The target is a bacterial sulfurtransferase of the TusA family, and the binder is an antibody Fv.

Target sequence: MKPKADHYLDLRGIIPPISLLKVTQMFREMKPNEILEILGRDPDTRTDMFKILPDFAYDLIVMEEMEQDASYRVQVKKRTDIRNK

Starting design: VH: DVQLQESGPSLVKPSQTLSLTCSVTGDSVTRDEWSWIRKFPGNRLEYMGYVSTDGDTYYNPSLKSRISITRDTSKNQYYLDLNSVTTEDTATYYCANRNGYYWGQGTLVTVSA VL: DIVLTQSPATLSVTPGNSVSLSCRASQSIGKFLHWYQQKSHESPRLLIKYADDRLSGIPSRFRGRGRGTRFRLSINSVETEDFGMYFCQQVSKLIPTFGGGTKLEIK

The two are predicted to dock like this:
């Protein structure tokens, strides 16, 4: 089962500070229940995005790693009642 | 202020279904992801599965044919059903949110003839 | 399947001394590793997420480090309330797995 995403970010070739900014901006602008798919290659960005996203704001739906090129694919779904405190 | 409490039988016979309830207070059961984790004698922890905010379930493959996690939004509870238990299912069962911030106190379930 | 091996199984320490607990993953998990504490008769308590991100309210004497396959939890100047079990958990998959634990006990 592969959920279709509402928004897509391809972070391959983008430097980590810009990648994290793009993730936070996109997530802030998403509507409740929307799914963001992120494709990337940098393992530090992959971990760091989960440190900067609000802890109670999303469900993690997909976390895959492609063995041949070390890319990753992540899907997060924005929750409907998000508290930012 | 979020509190979780497990309830259910402390003794289950082999081949029966183990059924547990987690009562959630201080938040809606639809506003977080909720999991079951168990601790075997000898201190080994096993993550059993969880239910997402939209009701989708994700199970440990070792339990996939035997496990069911469900919710009741009107009672603000979620449940574990584990079918066809054996003595190897004897453990302390915990409810917790998926992030691991909130845990119940745990309930010991013994599977014995 | 990702196997986490914790060592030592038991670590005896005098309060005031420092310790380091090891967790090794059977394959690389980046920094997708959490640390839990569980004292006798208590539920697990999350200490550190993503290898090195200590949760609010956790004393600064707890510090995590590592990436890939080798991870450590350090406790500087162990206090009597620190004794109990410590578990690492990989979170690189949707269903996590736990290590076998290290028991920290008074010497």
């Amino acid at each position: 089962m592969k959920p279709k995403a509402d928004h897509y970010l391809d972070l391959r070739g983008i430097i980590p500070p810009i990648s994290l900014l793009k993730v936070t901006q996109m997530f802030r602008e998403m509507k409740p229940n929307e799914i963001l798919e992120i494709l990337g290659r940098d393992p530090d960005t992959r971990t760091d995005m989960f440190k900067i996203l609000p802890d109670f704001a999303y469900d993690l739906i997909v976390m895959e790693e492609m063995e041949q090129d070390a890319s990753y694919r992540v899907q997060v779904k924005k929750r409907t009642d998000i508290r930012n405190k | 202020d979020v509190q979780l409490q497990e309830s259910g039988p402390s003794l289950v016979k082999p081949s029966q279904t183990l059924s547990l309830t987690c009562s959630v207070t201080g938040d809606s059961v639809t506003r977080d992801e909720w999991s079951w984790i168990r601790k075997f004698p000898g201190n080994r922890l096993e993550y059993m599965g969880y239910v997402s905010t939209d009701g989708d379930t994700y199970y440990n493959p070792s339990l996939k044919s035997r496990i069911s996690i469900t919710r009741d939004t009107s009672k603000n509870q979620y449940y574990l059903d584990l079918n066809s238990v054996t003595t190897e299912d004897t453990a302390t069962y915990y409810c917790a949110n998926r992030n691991g911030y909130y845990w119940g106190q745990g309930t010991l379930v013994t599977v014995s003839a | 399947d990702i196997v986490l091996t914790q060592s030592p199984a038991t670590l005896s320490v005098t309060p005031g001394n420092s310790v380091s607990l090891s967790c090794r993953a059977s394959q690389s998990i980046g920094k997708f590793l959490h640390w839990y504490q569980q004292k006798s008769h208590e539920s697990p308590r999350l200490l550190i997420k993503y290898a090195d991100d200590r949760l609010s309210g956790i004393p600064s004497r707890f510090r995590g480090r590592g990436r890939g396959t080798r991870f450590r939890l350090s406790i500087n100047s162990v206090e009597t309330e620190d004794f109990g079990m410590y578990f690492c958990q990989q979170v690189s998959k949707l269903i996590p797995t736990f290590g076998g634990g290290t028991k920290l006990e008074i010497k």

The site on the target has a helical part (D44, R46, T47, F50, K51), a strand surface that includes Y58 through M63, E65 and K77, and loops carrying D55, F56, R79, D81 and K85. Numbering runs sequentially along each chain and follows no antibody scheme. All structures and outcomes here come from computation, and none has been measured. Each variant is built on the template, the best design so far, and compared with it.

What does heavy-chain E33Q with light-chain V91T do to the starting design?

Result: Predicted affinity is about the same, so the template stays. Heavy-chain Q33 removes a negative charge beside target D59 and hydrogen-bonds to the backbone of target L60, but gives up a salt bridge to target R79. These effects may cancel. Light-chain position 91 only grazes target M63 either way.

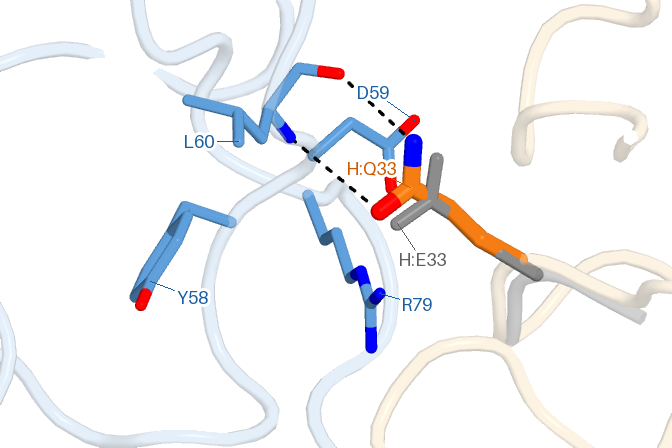
Heavy-chain E33Q near target Y58, D59, L60 and R79, with the old side chain gray, the new one orange and the target blue. Each close-up shows one of several predicted models, with close polar atoms joined by dashes; the description keeps to bonds found in a majority of the models.

What if heavy-chain E33Q is paired with light-chain K31Q?

Result: This variant is predicted to bind better and becomes the template. Heavy-chain Q33 makes the same trade as before. Light-chain K31 sat near target K51, positive against positive, whereas glutamine hydrogen-bonds to that lysine and, through its own backbone, to target T47. Replacing repulsion with a hydrogen bond plausibly contributes.

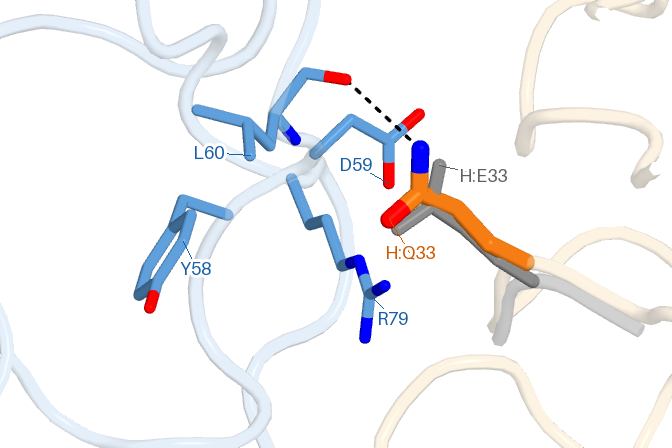
Heavy-chain E33Q beside target D59, L60 and R79.

How does heavy-chain D32G with light-chain K93R fare?

Result: Computed binding goes down sharply. Heavy-chain D32 in CDR-H1 formed salt bridges with target R79 and K85, which glycine cannot do, and heavy-chain T53 loses contacts too. The new light-chain arginine only brushes target E65, apparently offering little in return.

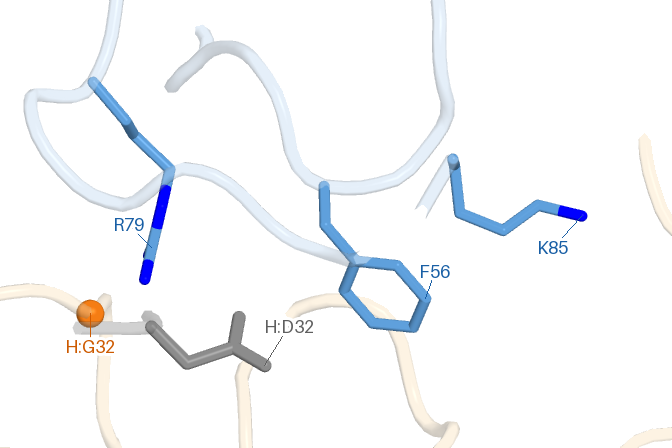
Heavy-chain D32G with target F56, R79 and K85.

What follows from heavy-chain Y101M with light-chain F32Y?

Result: The predicted loss is large. In the template, heavy-chain Y101 in CDR-H3 hydrogen-bonds to target D55 and rests against D55 and F56, while light-chain F32 lies against target R46, T47, F50 and M63. Either patch may be disturbed, but the variant cannot be placed reliably enough to tell.

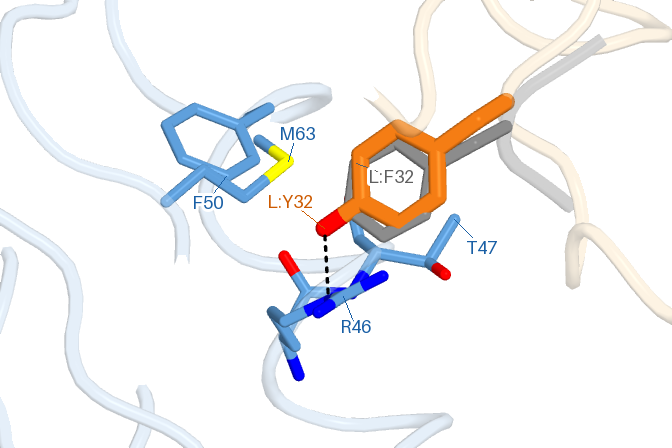
Light-chain F32Y among target R46, T47, F50 and M63.

Does heavy-chain R31V/D54H help or hurt?

Result: It is expected to hurt. Heavy-chain R31 and D54 formed salt bridges with target D81 and K77, respectively. Valine and histidine still touch those partners, but simple packing seems a poor substitute for paired charges.

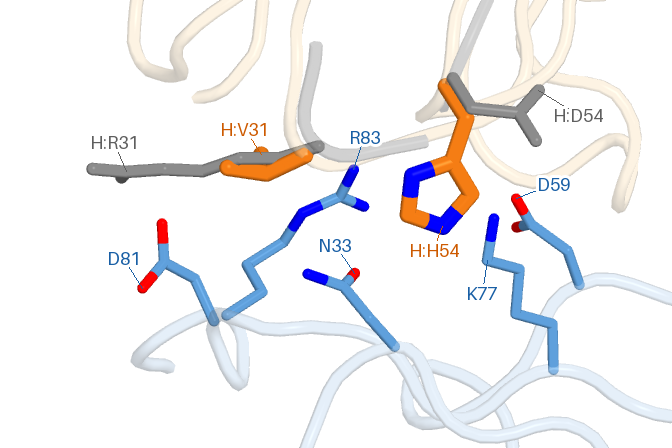
Heavy-chain R31V/D54H near target D59, K77 and D81.

What about heavy-chain Y101I with light-chain L94F?

Result: Predicted affinity decreases greatly. Isoleucine removes the ring and hydroxyl that met target D55 and F56, and phenylalanine adds bulk where light-chain L94 fitted against target L60, I61 and M63. No trustworthy model of the complex emerges, so the cause remains open.

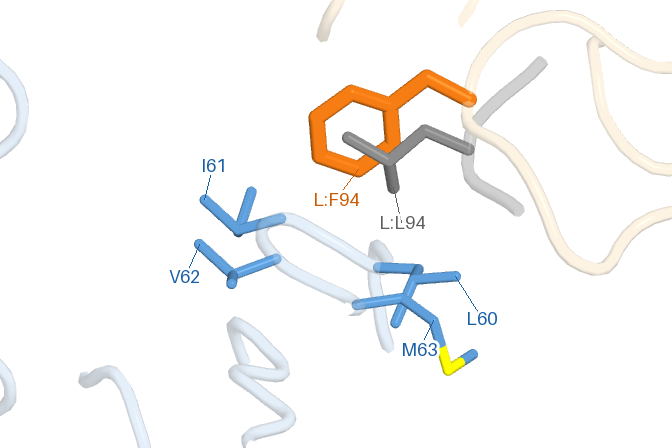
Light-chain L94F beside target L60 through M63.

How does binding respond to heavy-chain S52F with light-chain D52L?

Result: The variant is predicted to bind far worse. The small heavy-chain serine becomes a ring pressed against target D59 and I61, the light chain loses its salt bridge to target K51, and the antibody shifts on the target. Both crowding and the missing charge could be responsible.

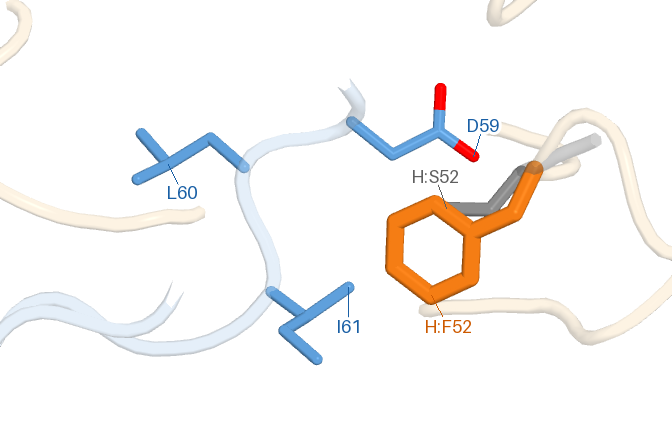
Heavy-chain S52F with target D59, L60 and I61.

What happens with heavy-chain R31S/Q33K?

Result: Computed binding falls steeply, and the antibody's position becomes uncertain. Serine cannot keep the salt bridge to target D81. Lysine might look suited to target D59, but it replaces a glutamine bonded to the target L60 backbone and may bring positive charge near target R79.

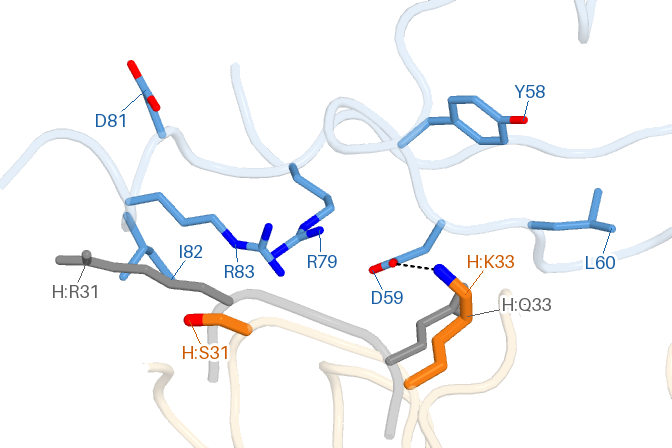
Heavy-chain R31S/Q33K near target D59, L60, R79 and D81.

Where does heavy-chain N99H with light-chain S92Y lead?

Result: It leads to a predicted loss. The histidine gains contacts with target D55 and F56, and the tyrosine with target R46 and E65. Elsewhere, however, heavy-chain D32 loses its salt bridge to target R79, and heavy-chain Q33 its hydrogen bond to target L60. The new contacts may be worth less than those lost.

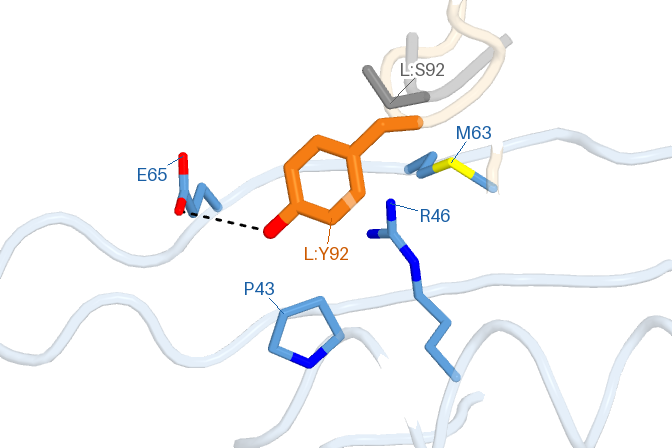
Light-chain S92Y with target R46, M63 and E65.

What is the effect of heavy-chain Y50R/Y101R?

Result: The pair is expected to hurt badly. Heavy-chain Y50 hardly reached target L60, while heavy-chain Y101 lay against target D55 and F56. Two flexible, charged side chains may replace these rings poorly despite the nearby aspartate, though no dependable structure is available to show it.

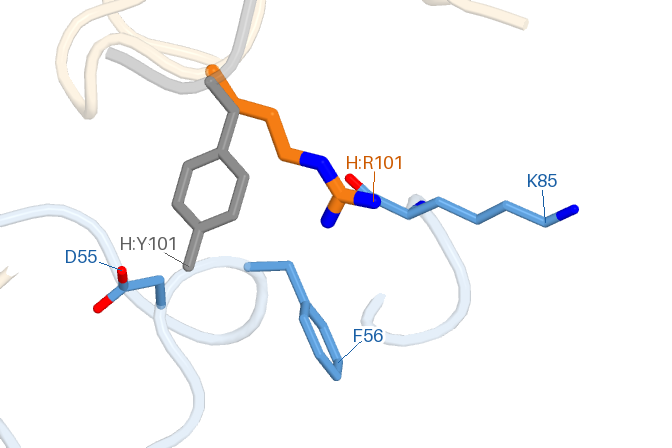
Heavy-chain Y101R near target D55, F56 and K85.

How does light-chain I29H/F32N compare with the template?

Result: Predicted affinity decreases. Both new CDR-L1 residues hydrogen-bond to target T47, and the histidine also to target E65. Yet asparagine lacks the phenylalanine's packing against target R46, F50 and M63, which suggests that the polar contacts do not repay the lost nonpolar surface.

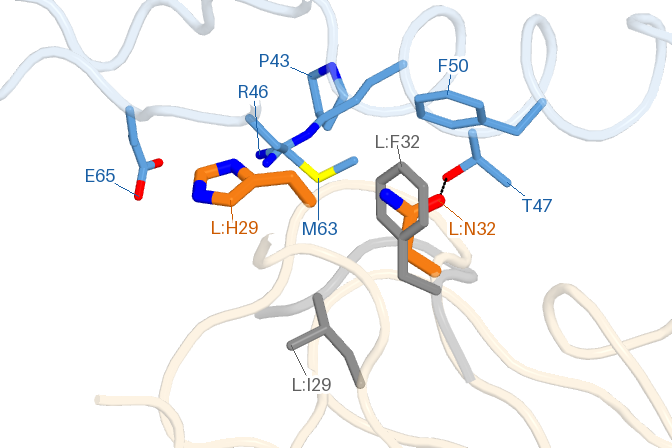
Light-chain I29H/F32N among target R46, T47, F50, M63 and E65.

What comes of heavy-chain Q33D with light-chain F32L?

Result: Computed binding goes down. Aspartate restores the salt bridge to target R79, but again sets negative charge beside target D59 and drops the bond to the target L60 backbone. Leucine keeps contact with target R46 and T47 while letting go of F50 and M63. This pair alone cannot assign the blame.

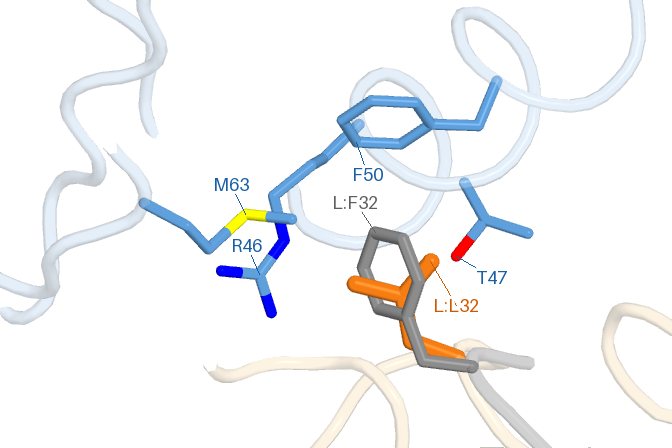
Light-chain F32L with target R46, T47, F50 and M63.

How does heavy-chain R31S/Q33Y turn out?

Result: It is predicted to bind much worse. Serine again removes the charge that paired with target D81, and tyrosine may be too bulky for the spot where glutamine met target D59 and L60. The modelled complex is too uncertain to confirm either explanation.

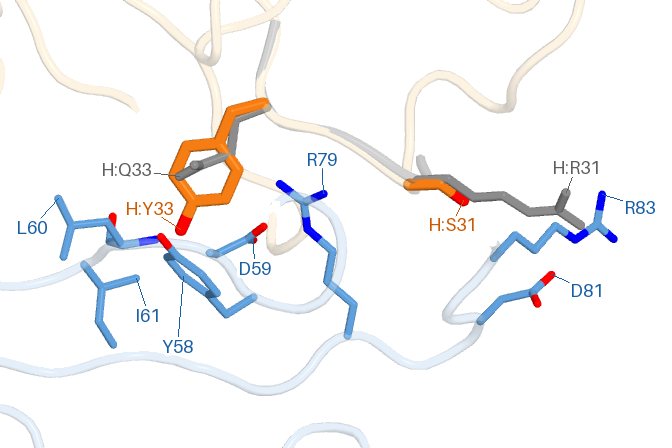
Heavy-chain R31S/Q33Y laid onto the template's pose, near target D59, L60, R79 and D81.

What does heavy-chain Y58T with light-chain F32L do?

Result: This is a predicted gain, and both changes enter the template. Leucine again rests on target R46 and T47, and threonine gives up the tyrosine's marginal contact with target I61. Heavy-chain D54 no longer sits close to the like charge of target D59, which may help, though the contacts explain little else. The earlier predicted loss with this leucine now seems more likely tied to heavy-chain Q33D.

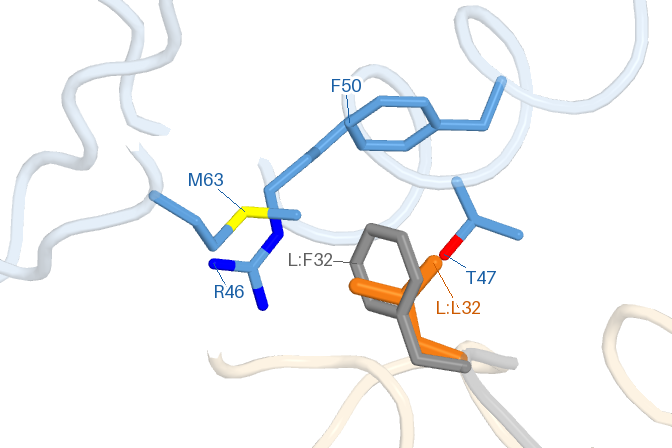
Light-chain F32L beside target R46, T47, F50 and M63.

Does light-chain G30Q/Y50Q help or hurt?

Result: It is expected to hurt. Light-chain Q30 reaches target P43 and hydrogen-bonds to target R46, where glycine only grazed T47. Light-chain Q50 still touches target F50 and K51, and adds contact with T47 and a bond to the F50 backbone. These contacts do not explain the outcome, but losing the tyrosine's flat ring or the glycine's backbone freedom might.

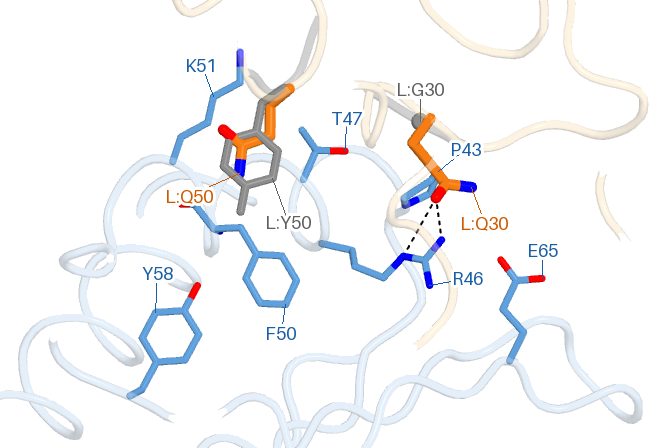
Light-chain G30Q/Y50Q with target P43, R46, T47, F50 and K51.

What about heavy-chain G26N with light-chain Y50F?

Result: Computed binding is essentially unchanged, and the template stays. Phenylalanine lies against target F50 and K51 just as tyrosine did, which suggests that the hydroxyl matters little at this CDR-L2 position. Heavy-chain G26 only skimmed target R83, and asparagine finds no lasting partner.

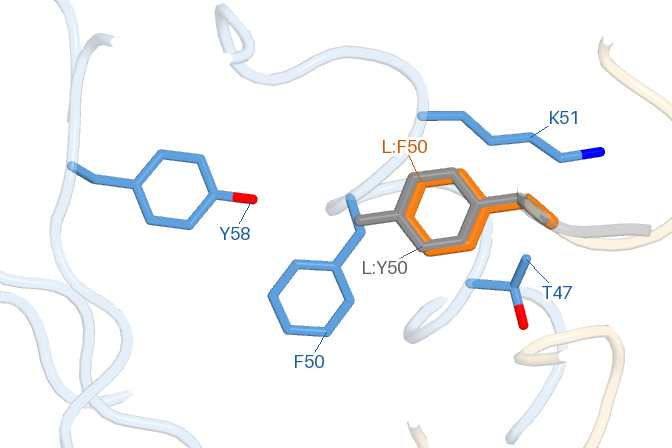
Light-chain Y50F near target T47, F50, K51 and Y58.

What happens with heavy-chain D54E/Y101F?

Result: Predicted affinity decreases. Glutamate keeps the salt bridge to target K77 and adds packing against it. Phenylalanine stays against target D55 and F56 but cannot hydrogen-bond to D55. Either the longer acid or the missing hydroxyl could be the cause.

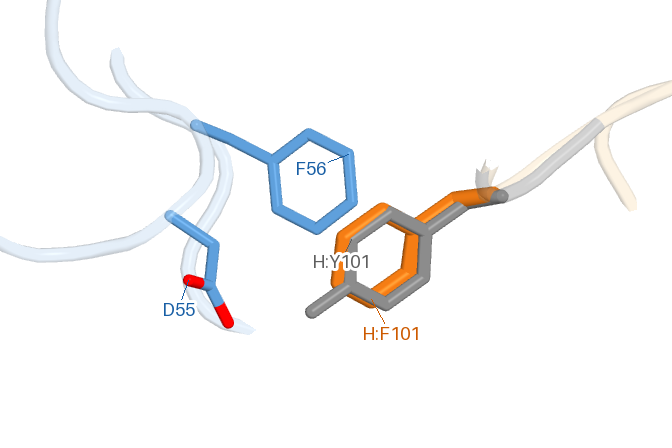
Heavy-chain Y101F with target D55 and F56.

What happens with heavy-chain Y50F/Y101F?

Result: Predicted affinity increases, and both changes are kept. Heavy-chain F101 again retains the packing on target D55 and F56 without the hydrogen bond, so that bond appears dispensable and heavy-chain D54E is the likelier cause of the previous loss. Heavy-chain position 50 scarcely reaches target L60 with either ring. Burying fewer hydroxyls may help, but the contacts do not show why the pair does better.

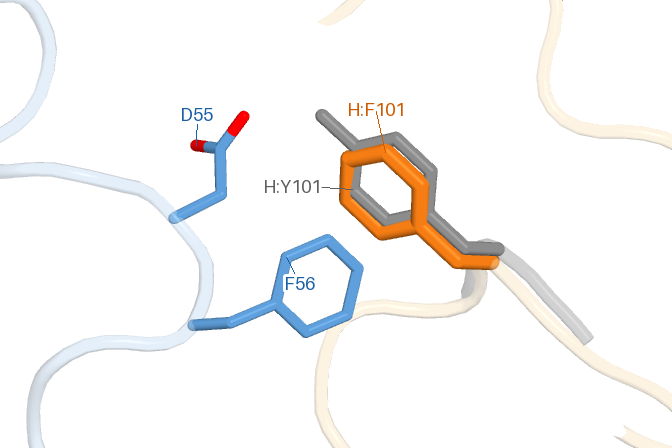
Heavy-chain Y101F beside target D55 and F56.

This variant is the best design overall. It carries heavy-chain E33Q/Y50F/Y58T/Y101F and light-chain K31Q/F32L, is predicted to bind far better than the starting design, and has a confidently modelled interface.

Final design: VH: DVQLQESGPSLVKPSQTLSLTCSVTGDSVTRDQWSWIRKFPGNRLEYMGFVSTDGDTTYNPSLKSRISITRDTSKNQYYLDLNSVTTEDTATYYCANRNGFYWGQGTLVTVSA VL: DIVLTQSPATLSVTPGNSVSLSCRASQSIGQLLHWYQQKSHESPRLLIKYADDRLSGIPSRFRGRGRGTRFRLSINSVETEDFGMYFCQQVSKLIPTFGGGTKLEIK

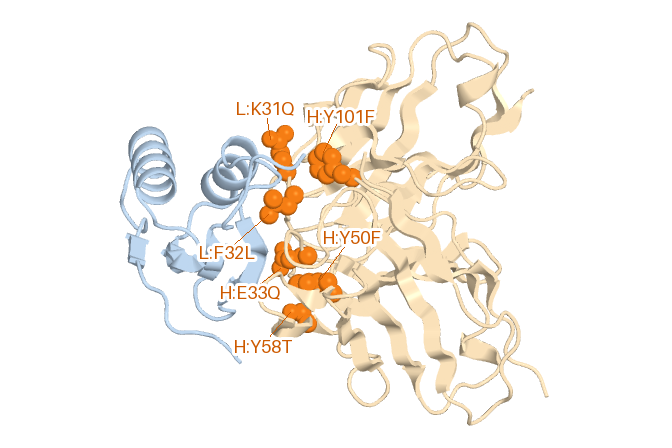
The whole final complex, with the target pale blue, the binder pale orange and the side chains that differ from the start as orange spheres.

The predictions favor a binder that meets this target's basic residues with short acids: heavy-chain D32 at target R79, heavy-chain D54 at target K77 and light-chain D52 at target K51. Light-chain framework residues K49 and R67, never varied here, pair with target D55 and D44. Where a charge would face its like, the predictions favor glutamine, at heavy-chain 33 beside target D59 and at light-chain 31 beside target K51.

For packing, they favor aromatic rings at heavy-chain 101, against target D55 and F56, and at light-chain 50, against target F50 and K51. Neither seems to need a hydroxyl. Leucine suits light-chain 32, on target R46 and T47, and light-chain 94, on target L60 and I61. Because the changes came in pairs, the cautions are inferences: avoid removing those acids or heavy-chain R31, putting a charge at heavy-chain 33, replacing the two rings with nonaromatic side chains, or adding bulk along the target's D59 to M63 strand.